We start with an 81-residue helical minibinder, modelled against a sulfurtransferase from Pseudomonadota.

Here is the target: MGTTIHEARTITVNGRKIPTDEEGYLLDPNQWDEDVARALAEREGLTLTDTHWGLINYFREYYEDHQVNPSMRKLVLTLGRHHGEPFHDAKAYEEFLYELFPTSPVAELSKLAGLPKPEELLTGA

And here is the starting design: LLAELRKYFSMEQIVLLHLYYHSNGRMPRSKEQAVRMLGMDEEEFERNFAVFRRVVEEDAREREREGGGEREREREREREQ

Computed backbone of the complex, before any changes:
């Protein structure tokens, strides 16, 4: 099967071939379901727990509401912000998120949630 | 706050409870889904969420009391500027 210079990949889910880019982001977000997310995670050797699913569902809801992916800062602030007091537990939450998603929590969550590749970088730099 | 929450909950539970809490307590997608994700029945969930809310809200009141005088003076300075 011939390909263009930017080779598309596929993942097979329940007998369906779902196209992704080289990094695993879905080319068509409408093809996403939970089995697609599991297959993407399995390809990377990641076991999805209920905590992973809670975060994946949060990413999908956030995107539906805002039309952008959550940033790492936004995610950490959602977990730790109370009444305008940001950053108190931020580092602990960041460390836990990297335990769940060792490469990059925002990138992995966006991919597993079937969202576009995020343009947001961590703002804490 | 995290240290206080860890007295009652695992890190996994804390993350899920925060996600539920910050969805305005109305549900992430449904209460039934949140309950299932936490491995609790509905009565257990209600008790645990009440504890979670109490800890979070007490911490917020505590921070407000500890820093309130400084914040009031900062707000008054900003008003005068």
């Amino acid at each position: 099967m011939g390909t263009t210079i930017h080779e598309a990949r596929t993942i097979t889910v329940n007998g369906r071939k779902i196209p992704t880019d080289e990094e695993g982001y879905l080319l068509d977000p409408n093809q996403w379901d939970e089995d697609v997310a599991r297959a993407l995670a399995e390809r990377e050797g990641l076991t999805l727990t209920d905590t992973h699913w809670g975060l994946i569902n949060y990413f999908r809801e956030y995107y539906e509401d805002h039309q952008v992916n959550p940033s790492m800062r936004k995610l950490v602030l959602t977990l730790g912000r109370h009444h305008g007091e940001p950053f108190h537990d931020a580092k602990a939450y960041e460390e836990f998120l990297y335990e769940l998603f060792p490469t990059s929590p925002v990138a992995e969550l966006s991919k597993l949630a079937g969202l576009p590749k995020p343009e947001e970088l961590l703002t804490g730099a | 706050l995290l240290a206080e929450l860890r007295k009652y909950f695992s890190m996994e539970q804390i993350v899920l409870l925060h996600l539920y809490y910050h969805s305005n307590g109305r549900m992430p997608r449904s209460k039934e889904q949140a309950v299932r994700m936490l491995g609790m029945d509905e009565e257990e969930f209600e008790r645990n969420f009440a504890v979670f809310r109490r800890v979070v809200e007490e911490d917020a009141r505590e921070r407000e009391r500890e820093g309130g005088g400084e914040r009031e003076r900062e707000r008054e300075r900003e008003r005068e500027q």

The binder's second helix makes most of the contact. Its M11, I14, V15 and L19 cover a largely hydrophobic patch that includes the target's L55, Y58, L79, Y93 and F96, while its H18 and H22 hydrogen-bond to the backbone of a target loop. Every structure we discuss, and every gain, loss or tie, is computed rather than measured.

## Design 1

We try V to R at position 15 and R to L at position 29. The valine sits among the target's T51, L55, L79 and F96; the original arginine just grazes target R60. These replacements reduce predicted affinity. No reliable pose emerges. Burying a charge at position 15 may be costly, but we cannot separate the two changes.

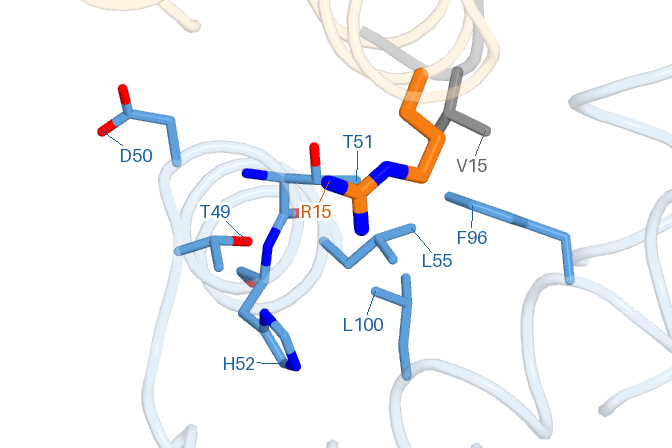
V to R at position 15, overlaid on the earlier pose near target T51, L55 and F96, with the old side chain gray, the new orange and target residues blue. Only one of the repeated predictions is pictured each time, with dashes for its possible hydrogen bonds; the description keeps to bonds found in a majority of the models.

## Design 2

Next comes V to F at position 15, putting an aromatic ring where valine meets that same patch. The predicted effect on binding, judged against the current lead, is a reduction. The binder's placement is uncertain, so we learn only that phenylalanine alone does not help the starting sequence.

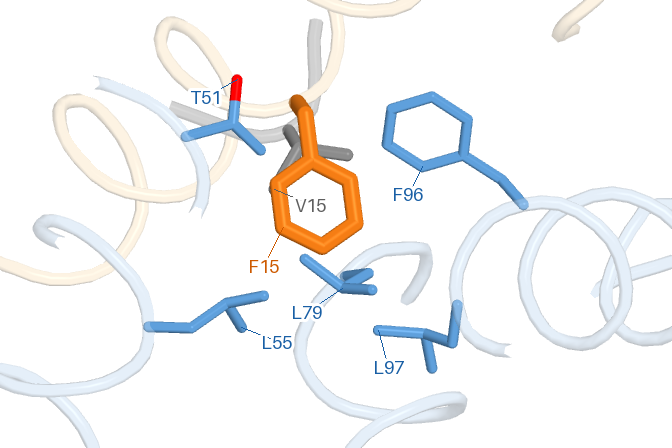
V to F at position 15, with target L55, L79 and F96.

## Design 3

Now we pair V to L at position 15 with L to Y at position 19. Both original residues touch target L55 and L79, and the leucine also meets G54 and Y58. Here's what the pair does: it lowers predicted affinity. Both side chains grow, so crowding is possible, but we have no dependable pose to check.

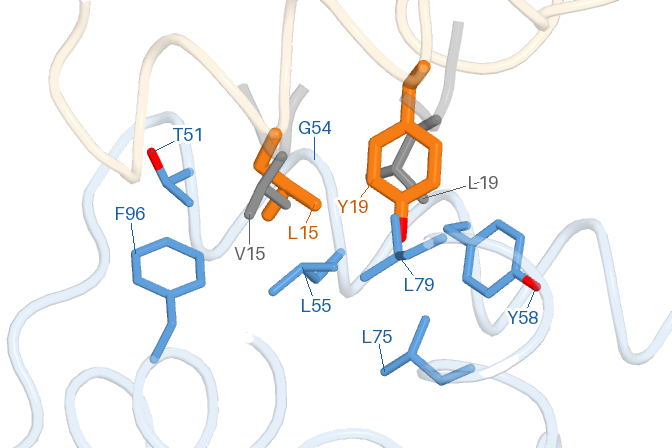
V to L at position 15 and L to Y at position 19, with target L55, Y58 and L79.

## Design 4

Consider E to P at position 12, where glutamate rests against target T51 and F96. Modelling suggests that the binder roughly retains its affinity. Proline keeps only the F96 contact, while the binder's Y21 and H22 reach target H82, perhaps compensating. We keep the starting design.

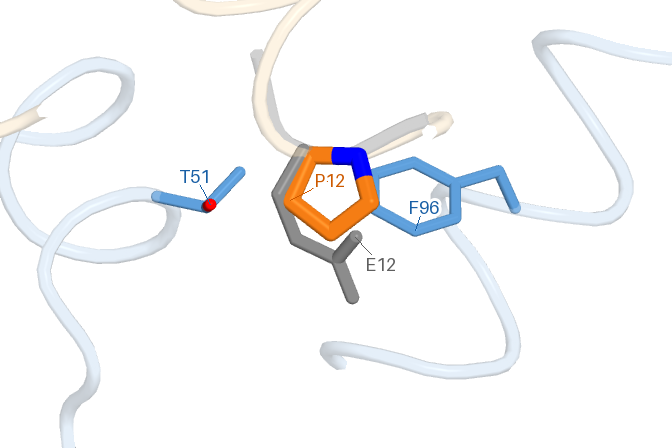
E to P at position 12, with target T51 and F96.

## Design 5

E to L at position 4 and V to F at position 55 change residues with no lasting target contact. Should both be made, recognition of the target is expected to continue about unaltered. Neither new side chain engages it. Elsewhere, added contacts with target N57 and R81 may offset a lost hydrogen bond to T78. The current lead stays.

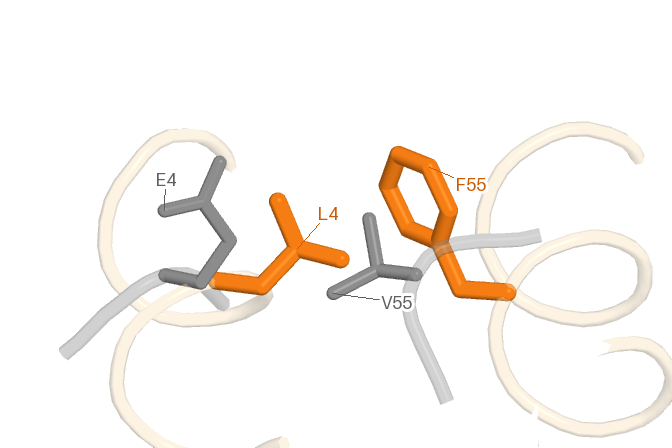
E to L at position 4 and V to F at position 55, with no target residue near enough to draw.

## Design 6

We turn to M to I at position 11, where methionine lies against target Y93 and F96. After this replacement, the binder is predicted to bind more loosely. It finds no clear pose. Perhaps flexible methionine fits those rings better than shorter, branched isoleucine.

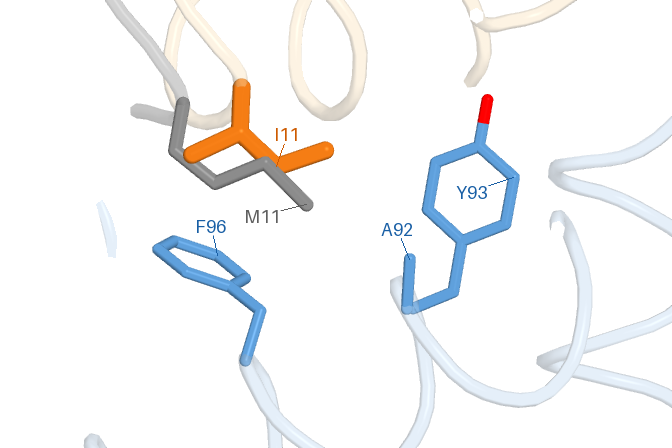
M to I at position 11, with target A92, Y93 and F96.

## Design 7

Here we combine E to D at position 12 with S to L at position 30. The glutamate touches target T51 and F96; the serine has no regular partner there. These replacements enhance predicted affinity, and this becomes the current lead.

Aspartate keeps both contacts and adds a hydrogen bond to target T51. Leucine settles against target G54 and Y58, and the backbones of binder residues 29 and 30 hydrogen-bond to target E61. The second helix gives up some packing, but the third plausibly gains a foothold. Either replacement, or both, could be responsible.

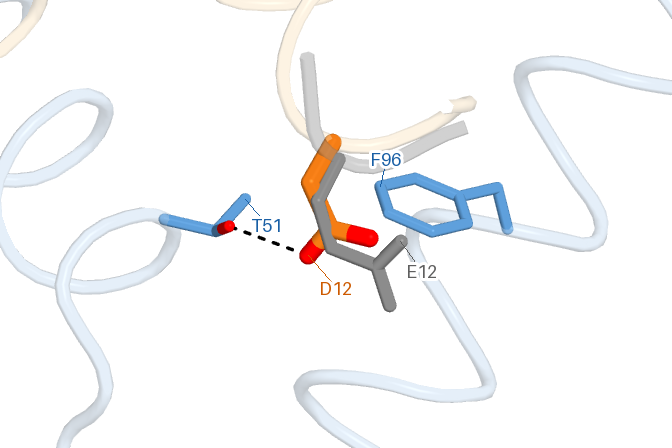
E to D at position 12, with target T51 and F96.

## Design 8

We now make V to F at position 15, L to A at position 19 and V to L at position 55. In the current lead, V15 touches target L79, Y93 and F96, L19 touches target L55, Y58 and L79, and V55 makes no stable contact. The predicted effect on binding is a large reduction. The pose is unresolved; alanine may leave a gap where leucine filled the interface.

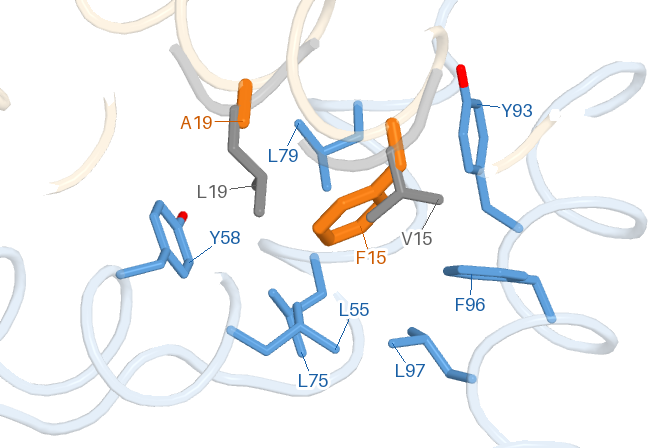
V to F at position 15 and L to A at position 19, with target L55, Y58, L79 and F96.

## Design 9

Take I to L at position 14 with V to F at position 15. Both original residues lean on target Y93, the valine also on L79 and F96. Here's what this does: it sharply lowers computed affinity. Reshaping adjacent side chains may spoil their shared fit, though no trustworthy pose confirms that.

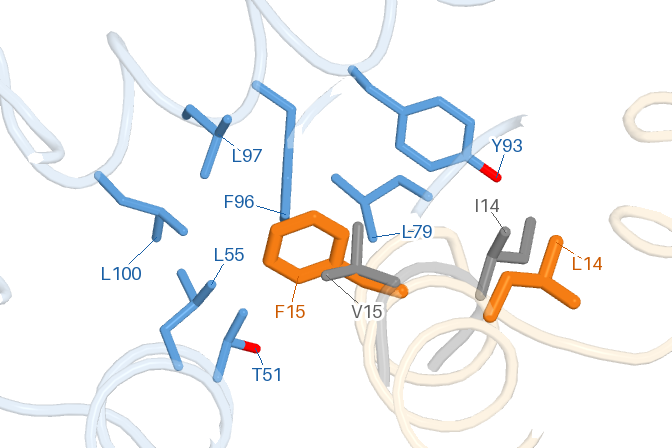
I to L at position 14 and V to F at position 15, with target L79, Y93 and F96.

## Design 10

V to K at position 15 swaps the valine beside target L79, Y93 and F96 for a long, charged side chain. Modelling suggests that the binder loses much of its affinity. No convincing placement remains. As with arginine, these hydrophobic neighbours probably cannot repay the cost of stripping water from a charge.

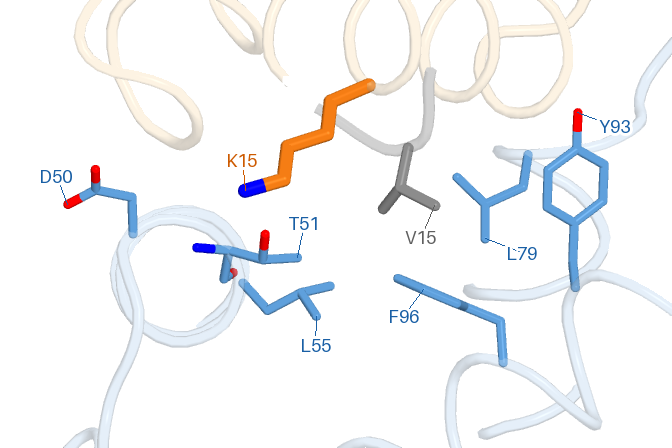
V to K at position 15, overlaid on the earlier pose near target L79, Y93 and F96.

## Design 11

Next are L to E at position 16 and M to N at position 37. The leucine touches target G54, and the methionine target D50 and T51. Should both be made, predicted recognition will deteriorate badly. The complex is poorly defined. Both replacements trade hydrophobic surface for polar groups, which may explain the loss.

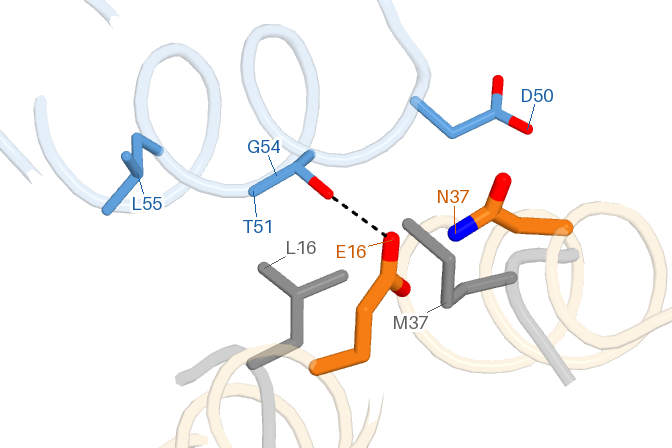
L to E at position 16 and M to N at position 37, with target D50, T51 and G54.

## Design 12

We try V to F at position 15, A to M at position 34 and E to R at position 44. Only the valine consistently touches the target, at L79, Y93 and F96. After these replacements, the binder is predicted to bind tighter, and we carry all three forward.

Phenylalanine keeps valine's partners and adds target L55 and L97, while the binder's M34 and R44 form no steady contacts. Fuller hydrophobic packing may help, yet phenylalanine also appeared in three designs that fared worse. Its value seems to depend on the surrounding sequence, in a way the contacts don't explain.

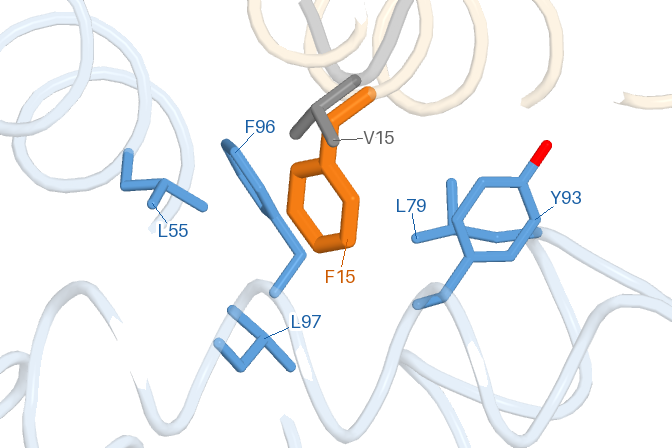
V to F at position 15, with target L55, L79, Y93, F96 and L97.

## Design 13

Now we make D to T at position 12 and H to L at position 18. Aspartate hydrogen-bonds to target T51 and touches F96; histidine lies against target L79 and Y93. These replacements reduce modelled affinity. Threonine merely touches T51, and leucine keeps only Y93, so losses at either position could matter.

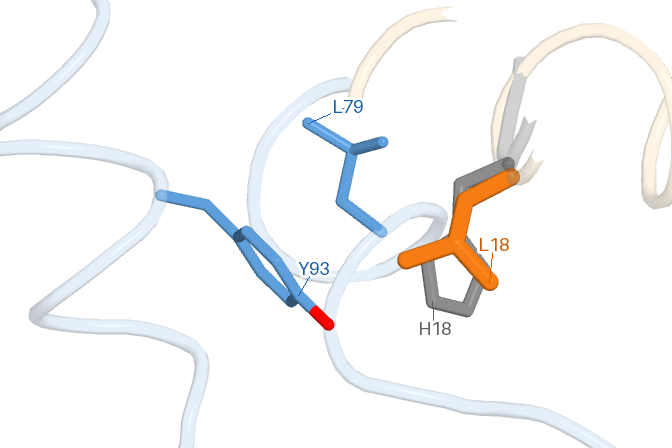
H to L at position 18, with target L79 and Y93.

## Design 14

D to N at position 12 changes only that aspartate beside target T51 and F96. Judged against the current lead, the effect on predicted binding is a reduction. Asparagine touches both residues but lacks the hydrogen bond, and binder Q33 loses its bond to the backbone of target D50. With size nearly unchanged, we can infer that the short carboxylate better accepts a bond from threonine.

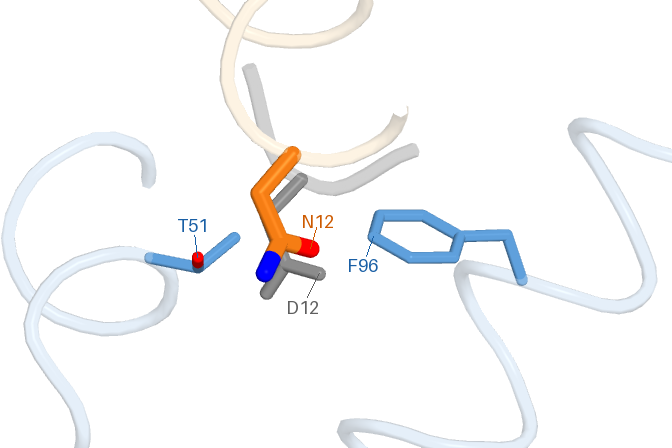
D to N at position 12, with target T51 and F96.

## Design 15

We combine L to Y at position 1, H to S at position 18 and R to N at position 29. Leucine brushes target D89, histidine meets target L79 and Y93, and arginine contacts target N57 and E61 and forms a salt bridge with E64. Here's what the combination does: it lowers expected affinity. Tyrosine gains a hydrogen bond to target H83, but serine loses Y93 and asparagine loses the salt bridge. Those losses probably outweigh the gain.

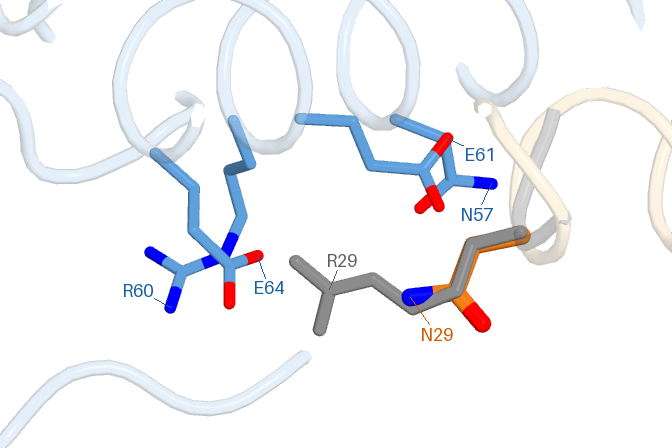
R to N at position 29, with target N57, E61 and E64.

## Design 16

M to G at position 40 alters a loop residue with no sustained target contact. Modelling suggests that the binder gains affinity, and we keep the replacement. Glycine makes no such contact either, but binder L16 now reaches target L55, and binder H22 hydrogen-bonds to the backbone of target L77. A more flexible loop may let the helices settle differently.

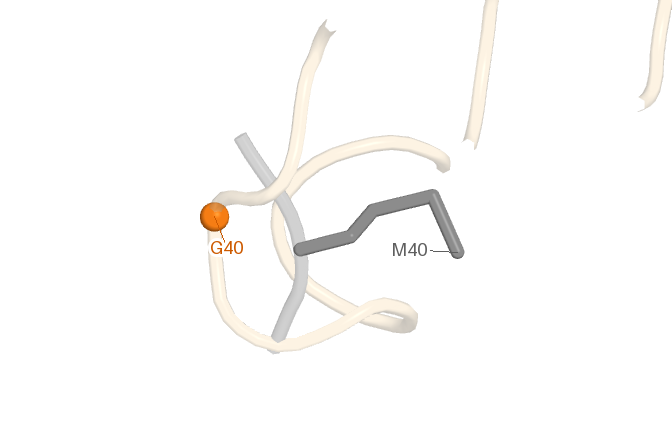
M to G at position 40, with no target residue near enough to draw.

## What the target wants

Design 16 is our best overall, with a confidently modelled interface and far better predicted binding than the start: LLAELRKYFSMDQIFLLHLYYHSNGRMPRLKEQMVRMLGGDEERFERNFAVFRRVVEEDAREREREGGGEREREREREREQ

It carries forward D12, F15, L30, M34, G40 and R44.

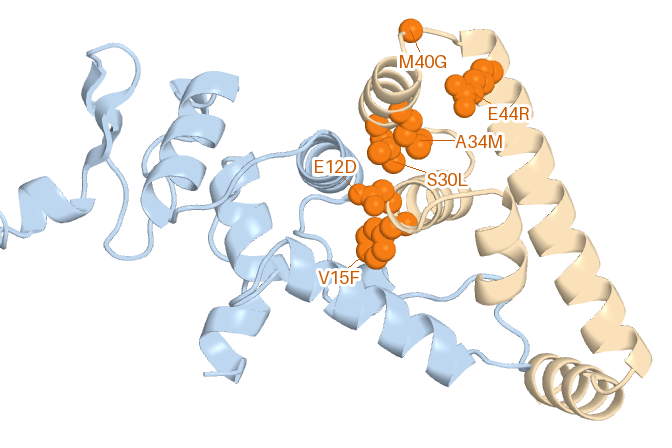
The final complex, with the target pale blue, the binder pale orange and side chains that differ from the start as orange spheres.

The predictions favor a hydrophobic face on the binder's second helix, built from M11, I14, F15, L16 and L19, against the target's L55, Y58, L75, Y93 and F96. Phenylalanine at position 15 is favored only in designs that also carry M34 and R44.

Around that core, they favor aspartate at binder position 12 to bond with target T51, and histidines at 18 and 22 to engage the target's backbone. The binder's R29, L30, Q33 and M37 extend the interface along the target helix running through D50 and E61, with glycine preferred in the binder's following loop.

They argue against a positive charge at binder position 15, isoleucine at 11 and asparagine at 12. More tentatively, because these changes came in combinations, they discourage replacing the binder's H18, L19 or R29, or making positions 16 and 37 polar.